Shaping an antibody against the helical face of EsiB

This site poses a problem of mixed chemistry: its helices display aromatic and aliphatic side chains among polar ones, with charged loops alongside. A binder must cover the greasy surfaces while finding partners for any polar groups it buries. The target is secretory immunoglobulin A-binding protein EsiB from Acidithiobacillus thiooxidans, possibly a single domain of it.

Target sequence: MNKLVKWAHAGDPAAENALGVHYFYGRGIPKNQQKADIWFRKSAESGNANGAFHLAFAYNFGEGVPTNTHKAVYWWQQSAKDRKK

Starting antibody Fv: VH: EVQLQESGPSLVKPSQTLSLTCSVTGDSVTSQMYSWIRKFPGNKLEYMGYILFYDSTLYHPSLKSRISITRDTSKNQYYLQLNSVTTEDTATYYCASGFLDVWGAGTTVTVSS VL: DIVLTQSPATLSVTPGDSVSLSCRASQSIESKLHWYQQKSHESPRLLIKYASIRESGIPSRFSGSGSGTDFTLSINSVETEDFGMYFCQQNKKPLFTFGGGTKLEIK

Modelled complex:
């Protein structure tokens, strides 16, 4: 947990996504969907496909942010870039 | 690119447990959402459920008492277990990932004496 | 549960015809409606996401429209490869649901 937080604050995209997941489920820290989405956004903007998926999920279902179809579509497309031929 | 492949028995007897495996390549089984869907005779699709981070699951209410979706990160696989099957569980079973944009080829399971 | 009702159940056409397939939701799902094609002996293929956005690699003769409760998949000039089942699916709520399907068959 401590090393994860250190790497996330240093801007590592995989660590940013993982910290978002910890906030989303309240694992090792209190659950906070707004903070989860902040970290997912940082990860997604750094090109991490899993962060982009989580951000698309959040915008689609309104998890910690108001629902926003345009942003859900955008981040879904970013998360899916290399999934198909 | 992500590929999904279902495997398991093609024939199961009533009252037994149906167990299926989805093998995932090109992505981690922990990275996104992984789902099971089935198609009945007569071409009707049913979303059965998903597994997400930290083994968080959602199940179709009619299946909730007998379904389990789990995963094994070391094998990069996730699983469907459906207890106490009847002939009404005869279907083609699909695994899928993400927002259902990638699907496996499907595996047909017949429940019959 | 969000129920999706597709009509017609079967649509018989000649190649070259243009067709529209309907999907109606039991409550507003905004634009969170997706269209799939399933040909015989194949898995479903995503055609249209979020009512109107064509998936990469899908021919331009496929288009989608609608929002709220009423949605349409249009196929301009049906080709022989288009025959099969078409399903709508919603992701407005986590128990995702599919419509009952429309069979597109040769006349």
């Amino acid at each position: 947990m401590n090393k994860l937080v250190k790497w996330a604050h240093a801007g590592d995209p995989a660590a940013e996504n993982a910290l978002g997941v910890h906030y989303f489920y309240g694992r090792g820290i209190p659950k906070n969907q707004q903070k989860a989405d902040i970290w997912f956004r940082k990860s997604a903007e750094s090109g991490n496909a899993n962060g982009a998926f989580h951000l698309a999920f959040a915008y689609n279902f309104g998890e910690g942010v108001p629902t926003n179809t345009h942003k859900a579509v955008y981040w879904w497309q970013q998360s899916a870039k290399d999934r198909k031929k | 690119e992500v590929q999904l492949q279902e495997s398991g028995p093609s024939l199961v007897k009533p009252s037994q447990t149906l167990s299926l495996t989805c093998s995932v390549t090109g992505d981690s089984v922990t990275s996104q959402m992984y789902s099971w869907i089935r198609k009945f005779p007569g071409n009707k699709l049913e979303y059965m459920g998903y597994i997400l981070f930290y083994d968080s699951t959602l199940y179709h209410p009619s299946l909730k008492s007998r379904i389990s979706i789990t995963r094994d990160t070391s094998k990069n696989q996730y699983y469907l277990q459906l207890n106490s099957v009847t002939t009404e569980d005869t279907a083609t079973y699909y695994c899928a990932s993400g927002f259902l944009d990638v699907w496996g080829a499907g595996t047909t399971v017949t429940v019959s004496s | 549960d969000i129920v999706l009702t597709q009509s017609p159940a079967t649509l018989s056409v000649t190649p070259g015809d243009s067709v529209s397939l309907s999907c109606r939701a039991s409550q507003s799902i905004e634009s969170k409606l997706h269209w799939y094609q399933q040909k015989s002996h194949e898995s479903p293929r995503l055609l249209i996401k979020y009512a109107s956005i064509r998936e990469s690699g899908i021919p331009s003769r496929f288009s989608g429209s609608g929002s709220g409760t009423d949605f349409t998949l249009s196929i301009n000039s049906v080709e022989t490869e288009d025959f099969g089942m078409y399903f709508c699916q919603q992701n407005k709520k986590p128990l995702f649901t599919f419509g009952g399907g429309t069979k597109l068959e040769i006349k």

All structures and binding outcomes here are computed, and none has been measured. Binder residues carry HC (heavy chain) or LC (light chain), numbered sequentially along each chain; unprefixed residues are the target's. Each candidate is built on the baseline, the best design so far, and compared with it.

1. LC p.Glu30Ile changes a CDR-L1 residue that grazes Thr67 and Thr69. LC p.Tyr50Asn removes a CDR-L2 ring that hydrogen-bonds to Asn60 and lies against Thr69, Val73 and Trp76. Predicted affinity is about unchanged, so the baseline stays. LC Ile30 only grazes Thr69 and LC Asn50 keeps just Val73, but new hydrogen bonds from HC Asp101 and LC Lys32 may compensate.

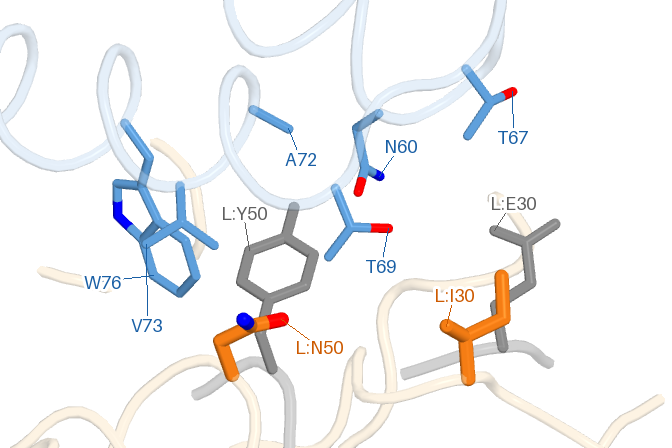
LC p.Tyr50Asn and LC p.Glu30Ile near Asn60, Thr69, Val73 and Trp76, with old side chains gray, new ones orange and target residues blue. These views use one predicted model apiece and draw its polar contacts as dashes; the text goes by what most predictions agree on, which may be fewer bonds.

2. LC p.Lys32Asn and LC p.Tyr50Phe alter two hydrogen-bond partners of Asn60; the lysine also bonds to Thr67. The pair is predicted to be tolerated, without displacing the baseline. LC Asn32 still bonds to Asn60 and LC Phe50 preserves the ring's packing, suggesting that the hydroxyl is dispensable.

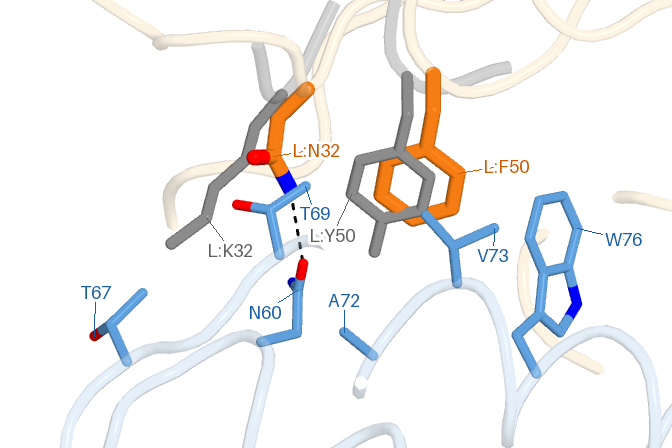
LC p.Tyr50Phe and LC p.Lys32Asn beside Asn60, Thr67, Val73 and Trp76.

3. LC p.Pro94Lys replaces a CDR-L3 proline resting on Phe61. The substitution is expected to enhance affinity and enters the baseline. The lysine lies against both Phe57 and Phe61 and forms a salt bridge with Glu63. Its hydrocarbon stem and charged tip probably suit this boundary between aromatic and acidic surface.

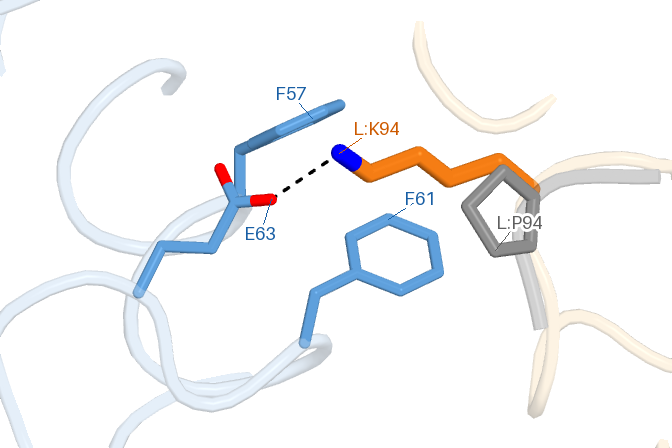
LC p.Pro94Lys with Phe57, Phe61 and Glu63.

4. HC p.Met33Leu changes a CDR-H1 contact with Phe53, while LC p.Glu30Tyr changes a residue that brushes Thr67. No clear shift in affinity is predicted, and neither is retained. Leucine still meets Phe53, apparently an adequate hydrophobic replacement, and the tyrosine finds no lasting partner.

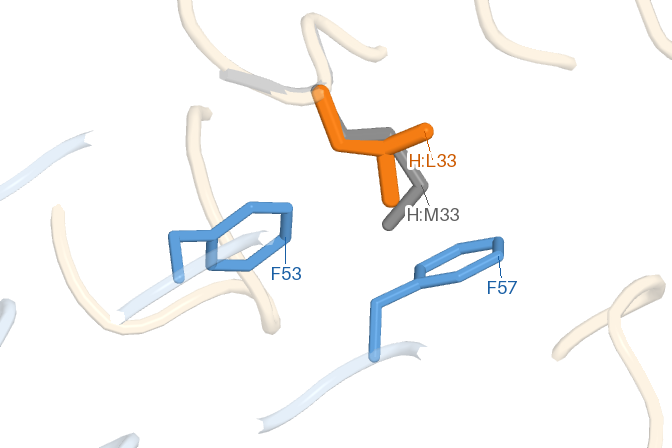
HC p.Met33Leu near Phe53 and Phe57.

5. HC p.Tyr54Phe strips the hydroxyl from a CDR-H2 ring that touches Val21, His22, Tyr25 and Arg27 and hydrogen-bonds to His22. HC p.Asp101Glu lengthens a CDR-H3 acid that contacts Trp76 and Lys84. This candidate is predicted to bind more tightly and becomes the baseline. HC Phe54 keeps the packing without the hydrogen bond; HC Glu101 keeps its bond to Trp76 but leaves Lys84. Phenylalanine may be cheaper to bury, though the contacts show no obvious gain and neither substitution is isolated.

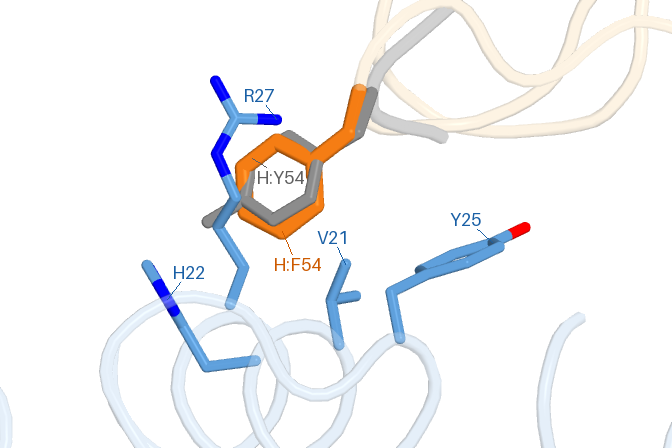
HC p.Tyr54Phe among Val21, His22, Tyr25 and Arg27.

6. In CDR-H2, HC p.Phe53Tyr modifies a ring against Val21 and Tyr25, and HC p.Ser56Asp replaces a serine against Tyr25. Together they are predicted to be advantageous, and both are carried forward. HC Tyr53 retains only Val21, while HC Asp56 adds a hydrogen bond to Tyr25. A carboxylate is a good partner for a phenolic hydroxyl, which may explain the gain. HC Glu1 also picks up a salt bridge with Lys85.

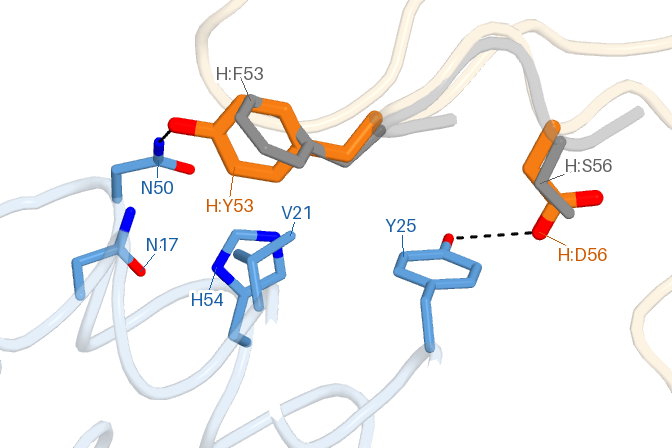
HC p.Phe53Tyr and HC p.Ser56Asp around Val21, Tyr25 and His54.

7. HC p.Phe99Ile replaces the CDR-H3 ring set among Phe53, Ala56, Phe57 and Trp76. HC p.Glu101Ile removes an acid that now bonds to Trp76, pairs with Arg83 and touches Ala80 and Lys84. The combination is expected to reduce affinity and is dropped. HC Ile99 keeps the ring's neighbours and adds Asn60, but HC Ile101 loses all stable contact. The missing carboxylate is a plausible cause, although lost aromatic packing could contribute.

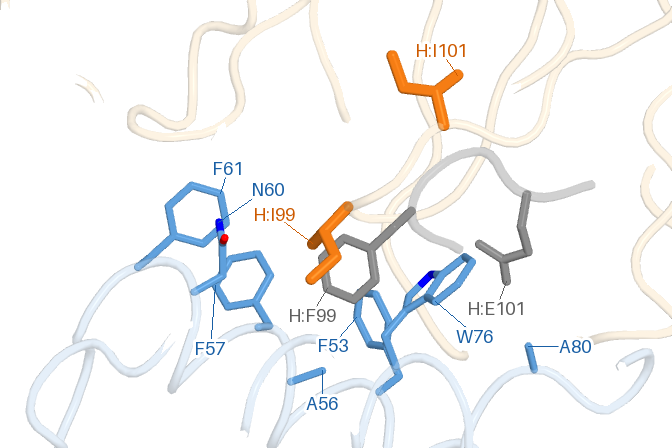
HC p.Phe99Ile and HC p.Glu101Ile near Phe53, Phe57, Trp76 and Ala80.

8. HC p.Leu52Phe enlarges a CDR-H2 contact with Phe57, and HC p.Tyr53Asp puts an acid where a ring meets Val21. Modelled affinity stays about level, leaving the baseline in place. HC Phe52 spans Phe53, His54 and Phe57; HC Asp53 touches Val21 and Tyr25 and bonds to His54. Burying a charge may offset the added contact.

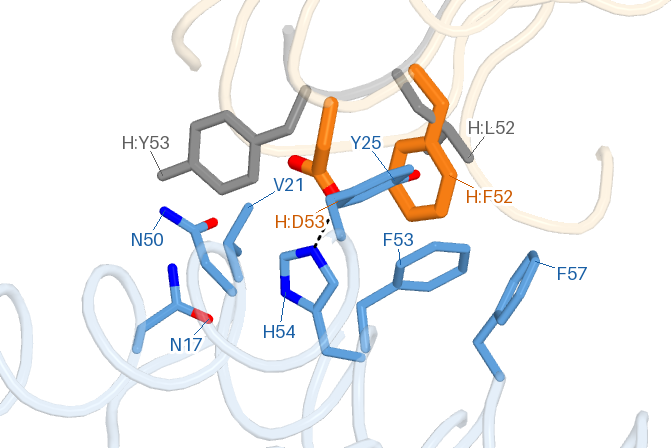
HC p.Tyr53Asp and HC p.Leu52Phe beside Val21, Tyr25, His54 and Phe57.

9. HC p.Leu52Asp and HC p.Tyr53Ser change the same neighbours of Phe57 and Val21. This candidate is predicted to bind far more weakly and is set aside. HC Asp52 bonds to Tyr25, which HC Asp56 no longer does, and HC Ser53 bonds to His54. Both hydrophobic contacts disappear, and the new hydrogen bonds seem poor compensation.

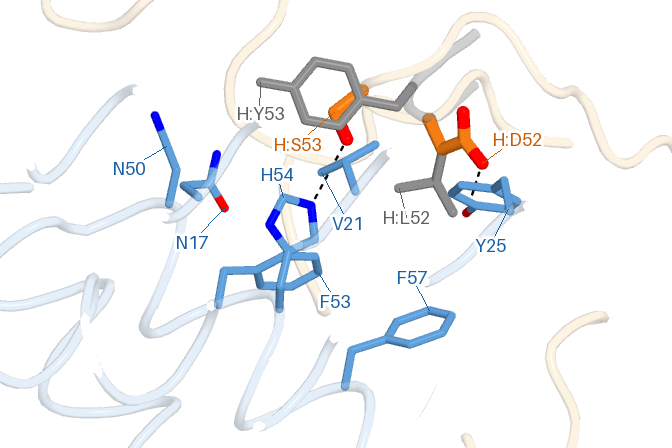
HC p.Tyr53Ser and HC p.Leu52Asp near Val21, Tyr25, His54 and Phe57.

10. HC p.Gly98Lys adds a side chain where CDR-H3 skims Phe53 and Arg83, and LC p.Glu30Pro alters the marginal contact with Thr67. The pair is predicted to be damaging and is not kept. HC Lys98 meets Phe53 and bonds to Ser79, while LC Pro30 has no steady partner. These contacts do not explain the loss; backbone strain in either loop, or positive charge near Arg83, might.

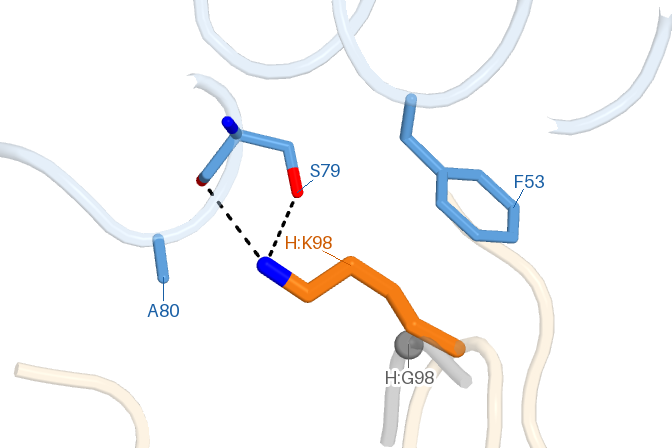
HC p.Gly98Lys with Phe53, Ser79 and Ala80.

11. HC p.Phe54Tyr restores the hydroxyl beside Val21, His22, Tyr25 and Arg27, while LC p.Lys94Arg swaps the base spanning Phe57, Phe61 and Glu63. Weaker binding is predicted, so the baseline stands. Arginine reproduces the lysine's contacts, but the tyrosine loses His22. Together with candidate 5, this hints at a preference for phenylalanine, though arginine may share responsibility.

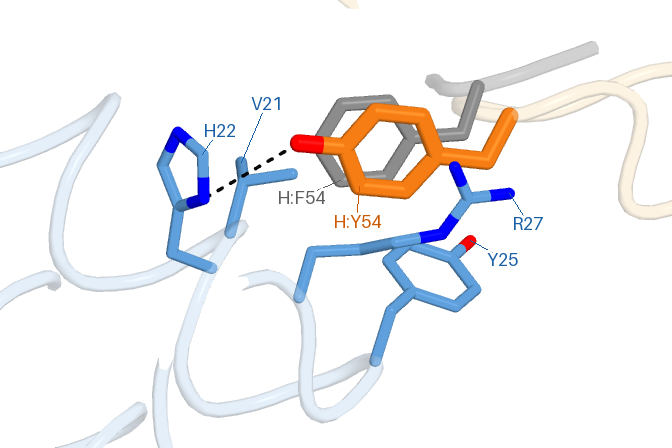
HC p.Phe54Tyr against Val21, His22, Tyr25 and Arg27.

12. HC p.Ser31Asn changes a CDR-H1 residue that scarcely reaches Asn50, and HC p.Phe99Met replaces the ring among Phe53, Ala56, Phe57 and Trp76. Both together are predicted to be tolerated, with no change of baseline. The asparagine bonds to Asn50, and methionine contacts Phe53, Asn60 and Trp76. A flexible hydrophobe may suffice here, or a gain and a loss may cancel.

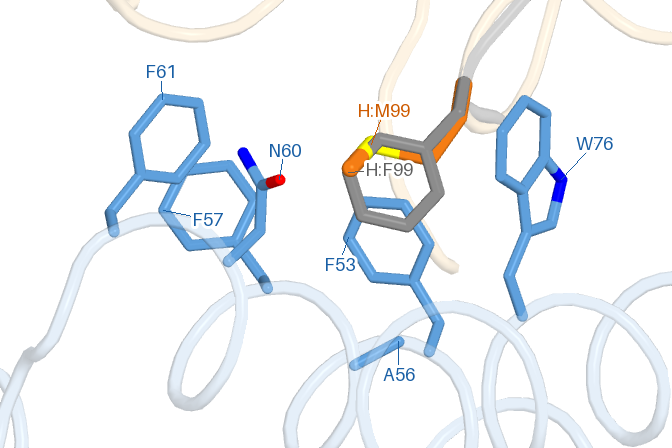
HC p.Phe99Met amid Phe53, Ala56, Phe57, Asn60 and Trp76.

13. LC p.Phe96Ala truncates a CDR-L3 ring that now only brushes Phe61. Little effect on affinity is expected, and the baseline holds. Alanine makes no persistent contact, implying that the ring contributes little with LC Lys94 covering Phe61.

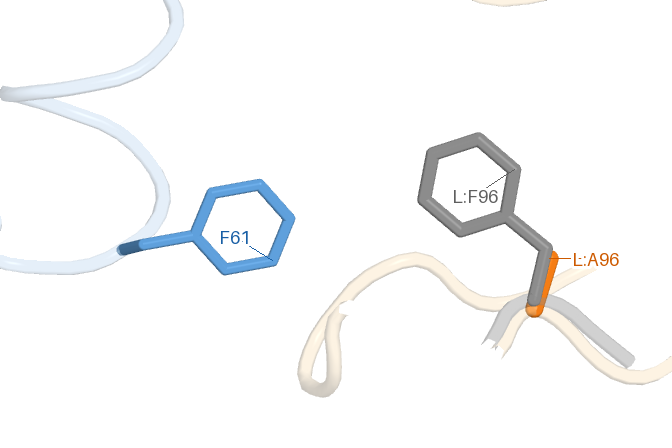
LC p.Phe96Ala near Phe61.

14. HC p.Ser31Thr and LC p.Phe96Tyr slightly enlarge residues that graze Asn50 and Phe61, respectively. The candidate is predicted to bind about as well as the baseline and is not adopted. Threonine settles against Asn50 and tyrosine still hardly meets Phe61; both positions appear peripheral.

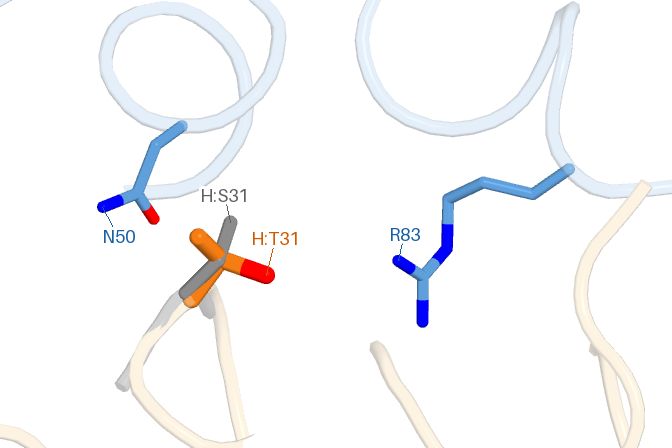
HC p.Ser31Thr with Asn50 and Arg83.

15. HC p.Leu52Lys changes the contact with Phe57, and LC p.Lys32Asn shortens a residue touching Asn60, Thr67 and Thr69. Predicted binding is essentially unaltered, as is the baseline. HC Lys52 still lies on Phe57, probably through the hydrocarbon stem that aspartate lacks. LC Asn32 again bonds only to Asn60.

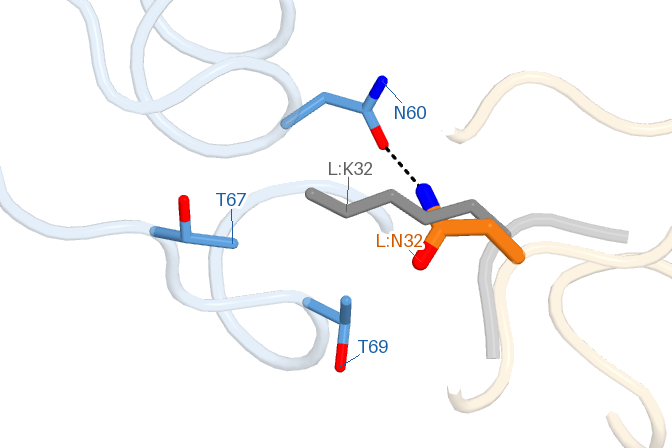
LC p.Lys32Asn beside Asn60, Thr67 and Thr69.

16. HC p.Gln32Tyr replaces a CDR-H1 residue that bonds to Asn50 and Ser79 and touches Phe53 and Arg83; HC p.Tyr53Met replaces the ring on Val21. The computed effect is neutral, and neither is carried forward. HC Tyr32 keeps the packing without the hydrogen bonds, and HC Met53 covers Val21 and His54. Preserved packing seems sufficient.

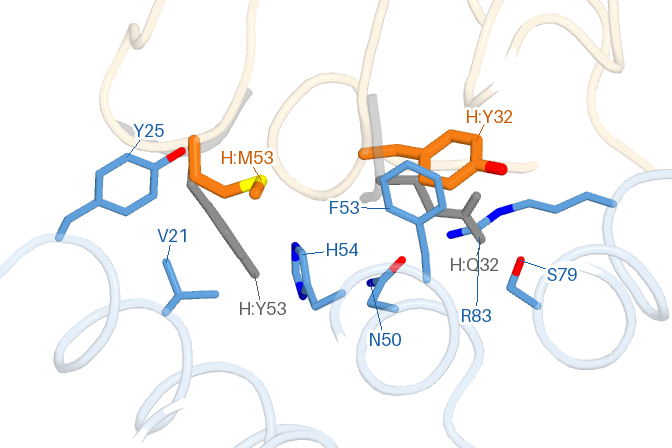
HC p.Gln32Tyr and HC p.Tyr53Met near Val21, Asn50, Phe53, His54 and Arg83.

17. HC p.Asp27Glu extends the CDR-H1 acid paired with Arg83, and LC p.Lys49Ile changes a framework residue against Val73, Trp76 and Gln77. Affinity is expected to remain similar, so the baseline is kept. The salt bridge survives and isoleucine retains Trp76, which may be the contacts that matter.

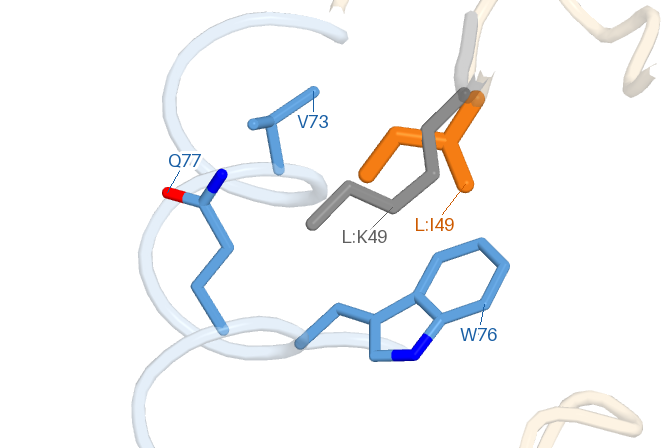
LC p.Lys49Ile with Val73, Trp76 and Gln77.

The best design is candidate 6, carrying LC p.Pro94Lys and HC p.Phe53Tyr, p.Tyr54Phe, p.Ser56Asp and p.Asp101Glu. It is predicted to bind far more tightly than the starting antibody, with a confidently modelled interface.

Final sequence: VH: EVQLQESGPSLVKPSQTLSLTCSVTGDSVTSQMYSWIRKFPGNKLEYMGYILYFDDTLYHPSLKSRISITRDTSKNQYYLQLNSVTTEDTATYYCASGFLEVWGAGTTVTVSS VL: DIVLTQSPATLSVTPGDSVSLSCRASQSIESKLHWYQQKSHESPRLLIKYASIRESGIPSRFSGSGSGTDFTLSINSVETEDFGMYFCQQNKKKLFTFGGGTKLEIK

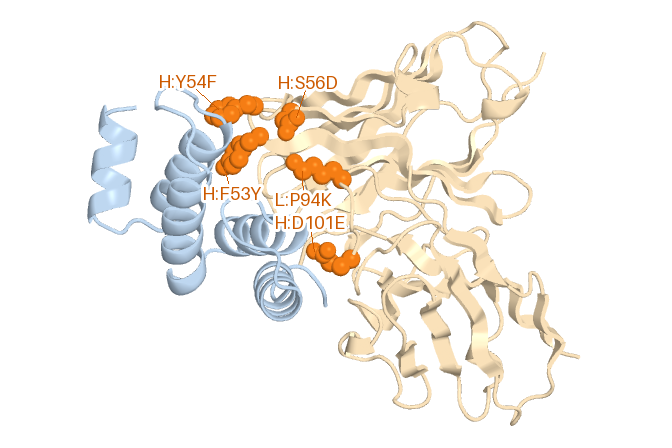
The final complex, with the target pale blue, the binder pale orange and side chains that differ from the start as orange spheres.

The predictions favor hydrophobic cover over the helices: a sizeable nonpolar residue at HC 99 between Phe53 and Trp76, enough hydrocarbon at HC 52 to reach Phe57, a side chain at HC 53 that meets Val21, and probably phenylalanine at HC 54. Around this core they favor matched charges and hydrogen bonds: lysine at LC 94 across Phe57 and Phe61 to Glu63, aspartate at HC 56 for Tyr25, and acids at HC 27 and HC 101 facing Arg83. HC 31, LC 50 and LC 96 appear permissive.

They disfavor making HC 52 and HC 53 both small and polar, placing isoleucine at both HC 99 and HC 101, and combining HC Lys98 with LC Pro30. Only the benefit of LC Lys94 is isolated by a single substitution, so the other preferences are less certain.